Minibinder variants against a GNAT-family acetyltransferase

The target is a bacterial acetyltransferase of the GNAT family.

Target sequence: MLQEGFLMRPMQSGKDLLKITHRFLFPWSTPEKTQTIWETYALEQEEGIRTVFVIENQNEILGYGSLLRKSENPTFQGSNIPEVNAIWIDESCRRQGLGKALIQVIECLAIEEGYHQIGIGVGLYQDYGPAQRLYFQLGYIPDGNGITYKGAITKPGESYPLDDDLLLWLVKPLAKT

Starting binder sequence: GKVSLKLVEVLKSGGYLLFKPEDGKLLIAYLPVPPDTTEEEIEKRIKEKLKNMPDDPDLVVVDI

Predicted complex (target, then binder):
């Protein structure tokens, strides 16, 4: 029977990769793209660049999120600012504080690893509204460098697709451990 | 701070964090798992920890 509790742990790359890619019925991607992304995440975790956390209930993965230590944002990478990355909570589990708790766990890990700041890139279309509100409530603020598209700072007067690659970057100071 | 240190200890041991929603709150407990613990014993410990969570001395409470 479904328990009222959830389990969070680091991803076990071989076992969890299979579960995630078979649950890949994400409307925003294809099976091939999902497989490639998660193979990359598994390699990054093996190399120590990423720690992926998974949330599960009764052996079903219902959420995940990462600490990415080498951000793809060049400013974050140059300033040694790690990134909260690849956050997802299944719709059935939302509004129970799981996203908030996951981010706080990732922040705690970054503090323990000696980071002084942490960042996140957040999307700009309506579906990202709840995420934007959560991050602001948790103390994230814009980094001051504007919007990027596929990692490049956007330019005034140019047009960009309003898709998942158009990001506002936020940062948060971390307490010393 | 004690919560942060417990998190690192659990992650190093290969253990788990347990989350339980309750009345507008999320209860969080740590479950260290010693090496060589069987999957059957892990499942037993998870069930016991979830059952006893309100009395956990290391319980963390997060407002939803």
């Amino acid at each position: 029977m479904l328990q009222e509790g959830f389990l969070m742990r680091p991803m076990q790359s071989g076992k969890d990769l299979l579960k995630i890619t078979h649950r890949f019925l994400f409307p925003w991607s294809t099976p091939e793209k999902t497989q490639t992304i998660w193979e990359t995440y598994a390699l990054e975790q093996e190399e120590g660049i990423r720690t992926v956390f998974v949330i599960e209930n009764q052996n079903e993965i219902l959420g995940y999120g990462s600490l990415l230590r080498k951000s793809e944002n060049p400013t974050f990478q140059g300033s040694n600012i790690p990134e909260v990355n690849a956050i997802w909570i299944d719709e059935s589990c939302r509004r129970q504080g799981l996203g908030k708790a996951l981010i706080q766990v990732i922040e705690c890990l970054a503090i323990e690893e000696g980071y002084h700041q942490i960042g996140i890139g957040v999307g700009l279309y309506q579906d990202y509204g709840p995420a934007q509100r959560l991050y602001f409530q948790l103390g994230y603020i814009p980094d001051g460098n504007g919007i990027t598209y596929k990692g490049a700072i956007t330019k005034p007067g140019e047009s960009y697709p309003l898709d998942d690659d158009l990001l506002l970057w936020l940062v948060k100071p971390l307490a010393k451990t | 701070g004690k919560v942060s240190l417990k998190l690192v200890e659990v992650l190093k041991s290969g253990g788990y964090l347990l989350f339980k929603p309750e009345d507008g709150k999320l209860l969080i407990a740590y479950l260290p798992v010693p090496p060589d613990t069987t999957e059957e014993e892990i499942e037993k410990r998870i069930k016991e920890k979830l059952k006893n969570m309100p009395d956990d001395p290391d319980l963390v409470v997060v407002d939803i």

All structures and binding effects described here come from computation, and none has been measured at the bench.

1. L17T/I64V. Binder Leu17, in strand 1, shares a backbone hydrogen bond with target Met8 and lies against Met8 and Val105. The binder's terminal Ile64 touches target Gln96 and Gly97. Predicted affinity decreases sharply, and the starting design remains the baseline. No reliable bound structure emerges. Lost hydrophobic surface is a plausible cause, though the two substitutions cannot be separated.

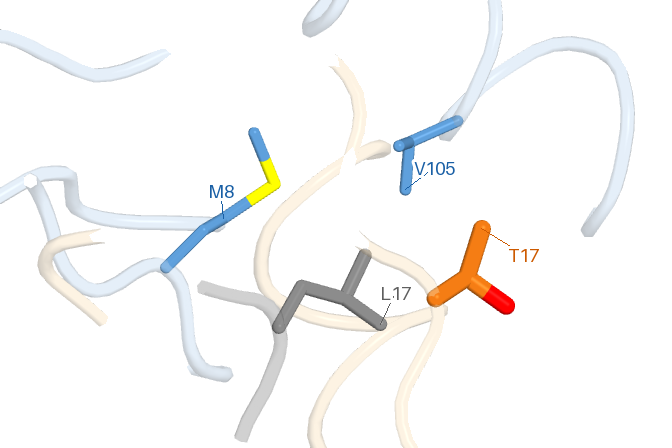
L17T laid onto the baseline pose, with the old side chain gray, the new one orange, and target Met8 and Val105 blue. Dashes in these pictures mark polar contacts in a single prediction; the text goes by what most predictions agree on, which may be fewer bonds.

2. L17V/L50H. Binder Leu17 contacts target Met8 and Val105, while Leu50, in binder helix 2, rests on target Gly5. Computed binding goes down steeply, and the pair is dropped. The binder's placement is uncertain. A shorter side chain at 17, a more polar one at 50, or both could be responsible.

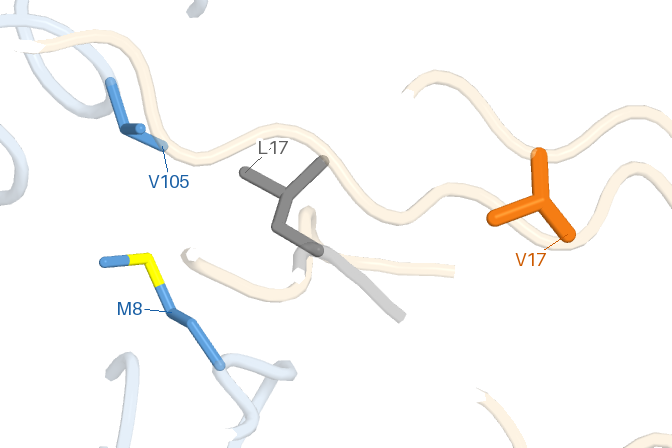
L17V laid onto the baseline pose beside target Met8 and Val105.

3. F19L. In binder strand 1, Phe19 makes a backbone hydrogen bond with target Phe6 and touches Met8, Leu98 and Ala101. The modelled interaction gets stronger, and this variant becomes the baseline. Leu19 keeps the bond and meets target Phe6, Leu7, Met8 and Leu98, although binder Leu17 loses target Val105. The smaller side chain may let the paired strands fit more closely.

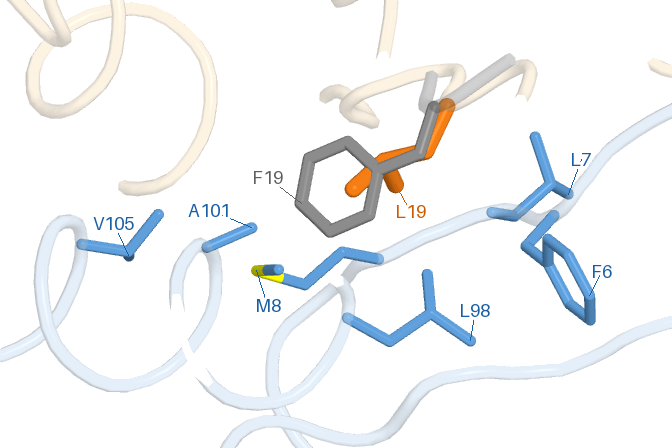
F19L among target Phe6, Leu7, Met8, Leu98 and Ala101.

4. V8D. Val8, in binder helix 1, sits against target Cys108 and Leu109. Predicted affinity is essentially unchanged, so valine stays. Asp8 lies near the similarly charged target Glu112, which binder Leu5 no longer touches. New contacts may compensate: binder Leu7 takes over target Cys108 and Leu109, and binder Val10 reaches target Pro10.

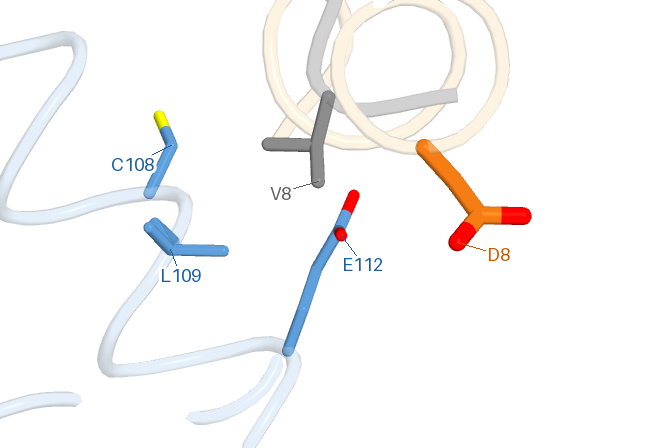
V8D with target Cys108, Leu109 and Glu112.

5. V8A/Y16W. Binder Val8 touches target Cys108 and Leu109, and Tyr16, in binder strand 1, covers target Leu7 and Arg9. The predicted effect is negative, and neither substitution is kept. Ala8 meets target Cys108 and Glu112, while Trp16 retains tyrosine's partners. Binder Leu11 gains target Val105, but binder Val3, Leu5 and Leu18 lose target Gln104, Glu112 and Leu7, respectively. These scattered losses may explain the decline.

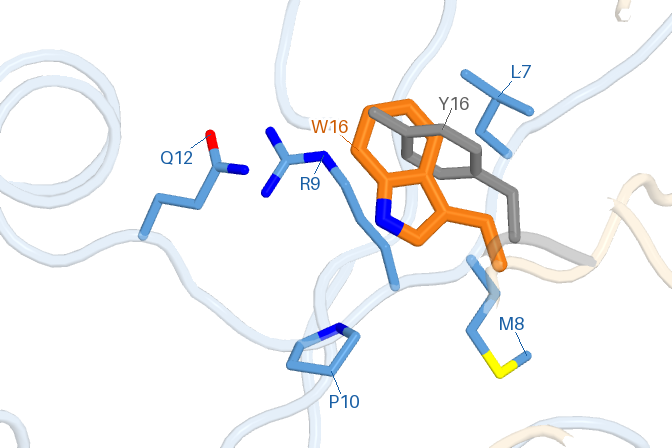
Y16W beside target Leu7, Met8, Arg9 and Pro10.

6. L11D. Leu11, in binder helix 1, nestles against target Pro10 and Phe53. Predicted affinity is much lower, so the baseline stands. The variant has no dependable binding geometry. Placing a carboxylate on this nonpolar patch probably strips away its water without supplying a charged partner.

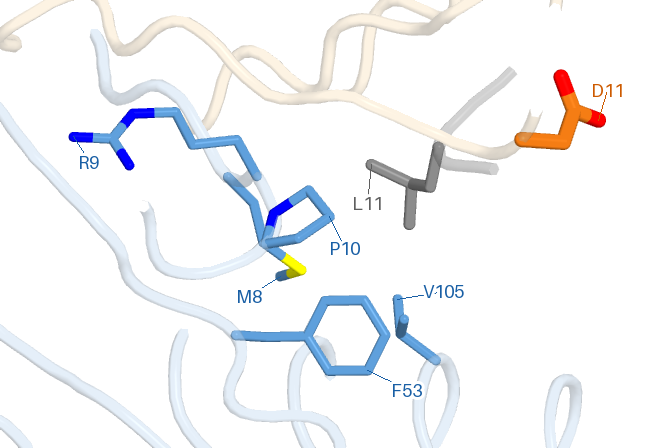
L11D laid onto the baseline pose near target Met8, Pro10, Phe53 and Val105.

7. L26F/I28W. In binder strand 2, Leu26 contacts target Gly97 and Leu98, and Ile28 grazes target Ala101. The modelled interaction gets far weaker, and both substitutions are discarded. New contacts cannot be assigned with confidence. One or both aromatic rings may be too bulky to fit against the target helix.

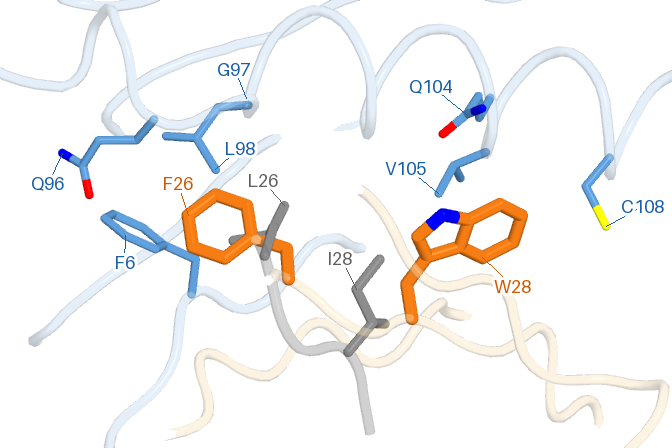
L26F/I28W with target Phe6, Gly97, Leu98, Gln104 and Val105.

8. P21Y. Pro21, in binder strand 1, touches target Phe6 and Gln96. Computed binding goes down, and proline is retained. Tyr21 keeps only target Gln96. Binder Leu17 regains target Val105, but binder Leu19 loses target Leu7 and binder Val3 loses target Gln104. Proline's compact ring probably suits the space beside target Phe6 better.

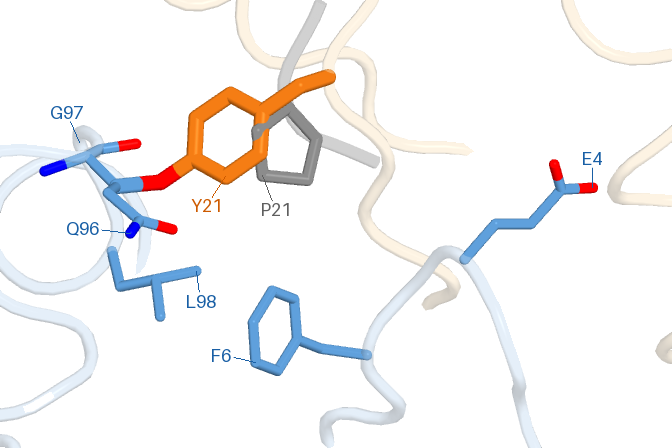
P21Y near target Phe6, Gln96, Gly97 and Leu98.

9. V8H. Binder Val8 lies against target Cys108 and Leu109. The predicted effect is roughly neutral, leaving the baseline in place. His8 only brushes target Glu112, and binder Val3 and Leu5 lose target Gln104 and Glu112. Binder Leu7 again covers valine's former partners, joined at target Leu109 by binder Leu11, which may explain the tolerance.

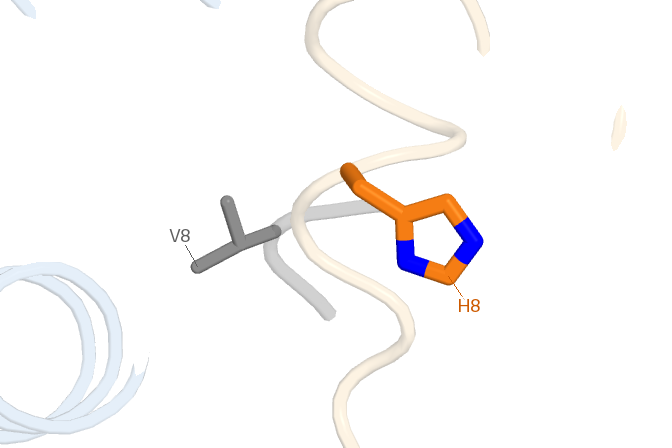
V8H, with the baseline binder laid onto the variant's pose.

10. L50F. In the current baseline, Leu50 of binder helix 2 touches target Leu2. Predicted affinity increases greatly, making this variant the baseline. Phe50 lies across target Glu4, Gly5 and Leu7. Its broad ring probably covers the backbone left accessible by glycine while also reaching the hydrophobic leucine.

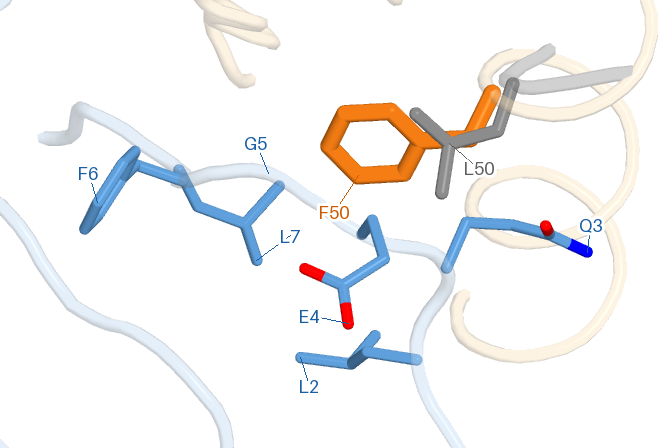
L50F alongside target residues Leu2 through Leu7.

11. S4I/G15F. Both positions are in binder loops, where Ser4 skims target Cys108 and Gly15 lightly touches target Met8 and Arg9. The predicted effect is strongly negative, and the pair is set aside. Ile4 has no consistent partner, and Phe15 only grazes target Arg9 and Pro10. The binder shifts, separating its Val3 from target Gln104 and Val105 and its Leu5 from target Cys108. Either loop may need a small residue to hold its shape.

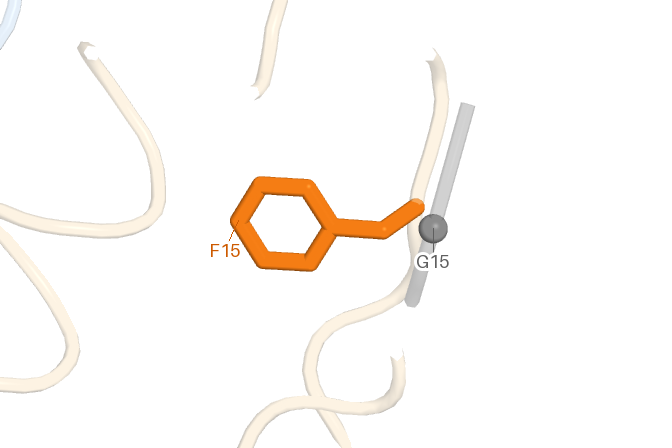
G15F in close-up, with no target residue near enough to draw.

12. I46W. Ile46, in binder helix 2, rests on target Leu7. Computed binding goes down markedly, so isoleucine stays. Trp46 touches target Leu2 and Leu7, and binder Val8 gains target Glu112. However, binder Val3, Leu5 and Leu11 lose target Gln104, Cys108 and Met8, respectively. The large indole may add local contact at the expense of the overall fit.

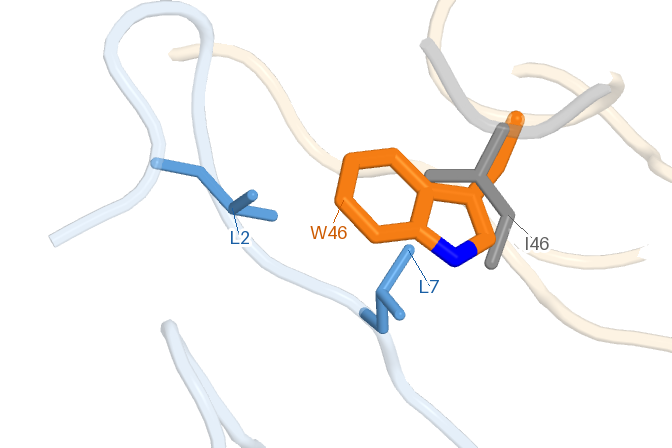
I46W with target Leu2 and Leu7.

13. L7A/V62I. Binder Leu7, in helix 1, has no persistent target contact in this baseline, and Val62, in binder strand 3, touches target Lys100. Predicted affinity is higher, and both substitutions enter the baseline. Ala7 brushes target Val105, Ile62 contacts target Lys100 and Ala101, and binder Val3 gains a backbone hydrogen bond to target Gln104. Closer seating of helix 1 or extra contact at 62 could account for the gain.

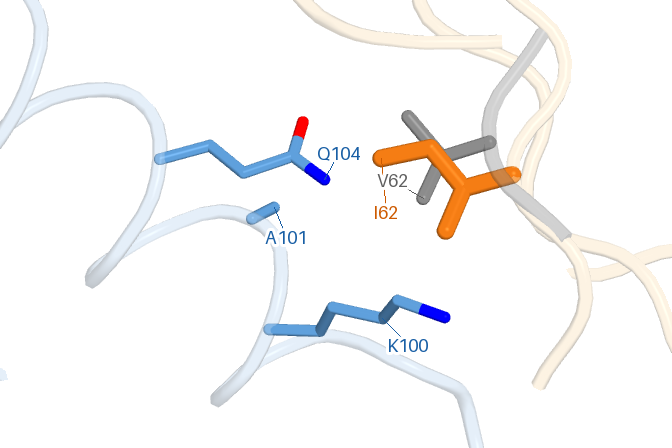
V62I beside target Lys100, Ala101 and Gln104.

14. I62V. Binder Ile62, which touches target Lys100 and Ala101, returns to valine. Computed binding holds about steady, and the baseline keeps isoleucine. Val62 contacts only target Lys100. The Ala101 contact therefore seems to add little, pointing to L7A as the main contributor in variant 13.

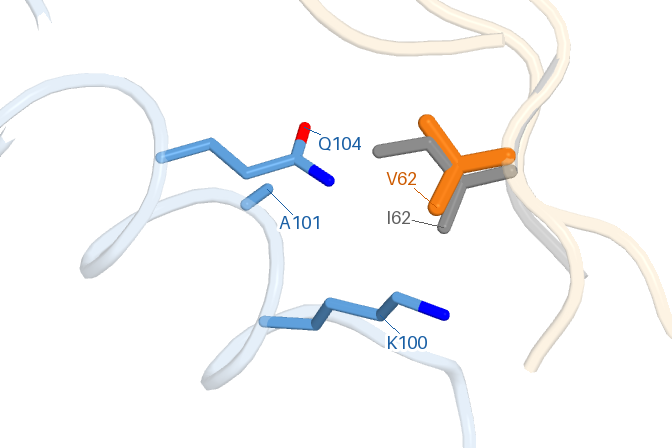
I62V beside target Lys100, Ala101 and Gln104.

15. K47S. Lys47, in binder helix 2, makes no lasting contact with the target. The modelled interaction stays much the same, and lysine is retained. Ser47 also lacks a partner, which probably explains the indifference, although binder Val3 loses target Val105.

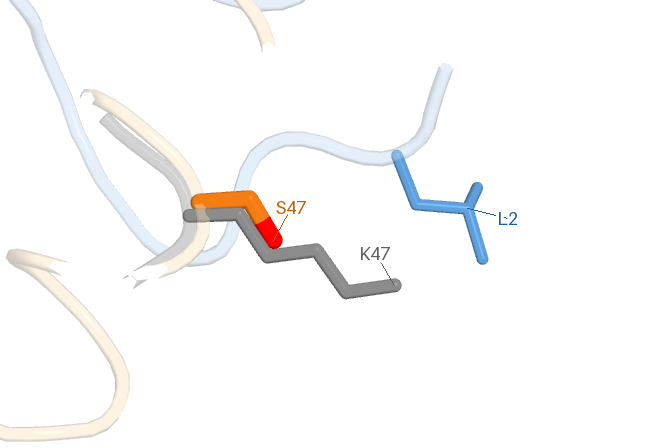
K47S with target Leu2.

16. S4P/L17I. Binder Ser4 lightly touches target Cys108, and binder Leu17 meets target Met8 through both packing and a backbone hydrogen bond. Predicted affinity decreases, so neither substitution is adopted. Pro4 still skims target Cys108, while Ile17 preserves both Met8 interactions and adds target Val105. Binder Val3, Leu5 and Leu11 lose target Val105, Glu112 and Met8, respectively. A stiffened loop or branching near the strand's backbone could be unsettling helix 1.

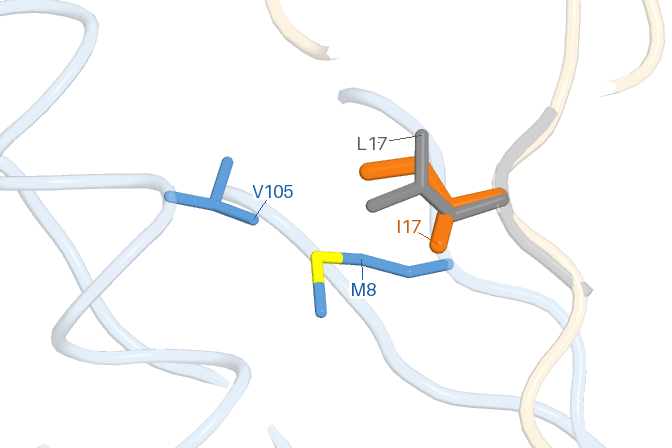
L17I next to target Met8 and Val105.

17. D63Q. Asp63, in binder strand 3, makes a backbone hydrogen bond to target Lys100. The modelled interaction gets much weaker, and aspartate stays. No trustworthy complex is obtained. Glutamine could form the same backbone bond, so the contacts do not explain the result, though the lost negative charge may matter.

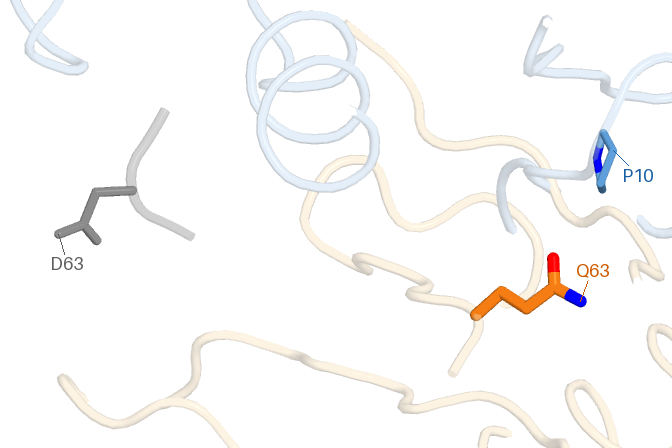
D63Q laid onto the baseline pose, with target Pro10.

The best design overall carries L7A/F19L/L50F/V62I. Its predicted affinity is much higher than that of the starting design, and its interface is modelled with confidence.

Final binder sequence: GKVSLKAVEVLKSGGYLLLKPEDGKLLIAYLPVPPDTTEEEIEKRIKEKFKNMPDDPDLVVIDI

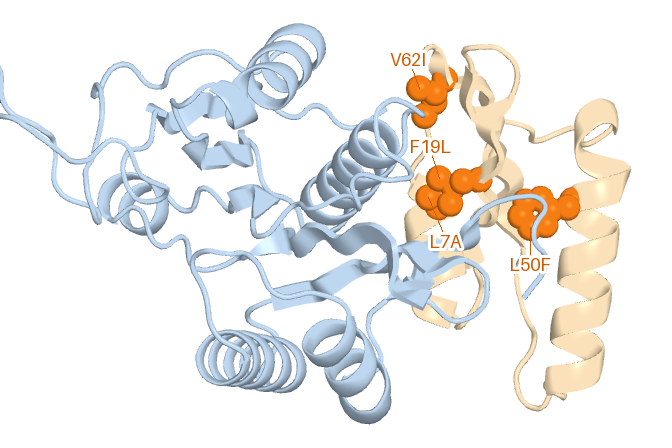
The whole final complex, with the target pale blue, the binder pale orange, and the side chains changed by L7A/F19L/L50F/V62I as orange spheres.

The predictions favor a binder strand whose backbone pairs with target Phe6 and Met8, surrounded by closely fitting hydrophobic side chains. On that strand they favor leucine over phenylalanine at 19 and compact proline at 21. Leucine also appears preferable at 17, although its replacements all come with a second substitution. From the binder's helices, they favor Leu11 on target Pro10 and Phe53, Ile46 on target Leu7, and the aromatic Phe50 across target Glu4, Gly5 and Leu7. A small alanine seems to suit binder position 7, and aspartate is preferred to glutamine at 63 for unclear reasons. Binder positions 8, 47 and 62 tolerate the single substitutions tried.

The predictions disfavor a negative charge at binder position 11 and large aromatic rings at 21 and 46. Added bulk at 4, 15, 16, 26 and 28 also looks risky, but that evidence comes only from paired substitutions. An extra local contact does not improve computed binding by itself, so each substitution is best judged by the fit of the whole interface.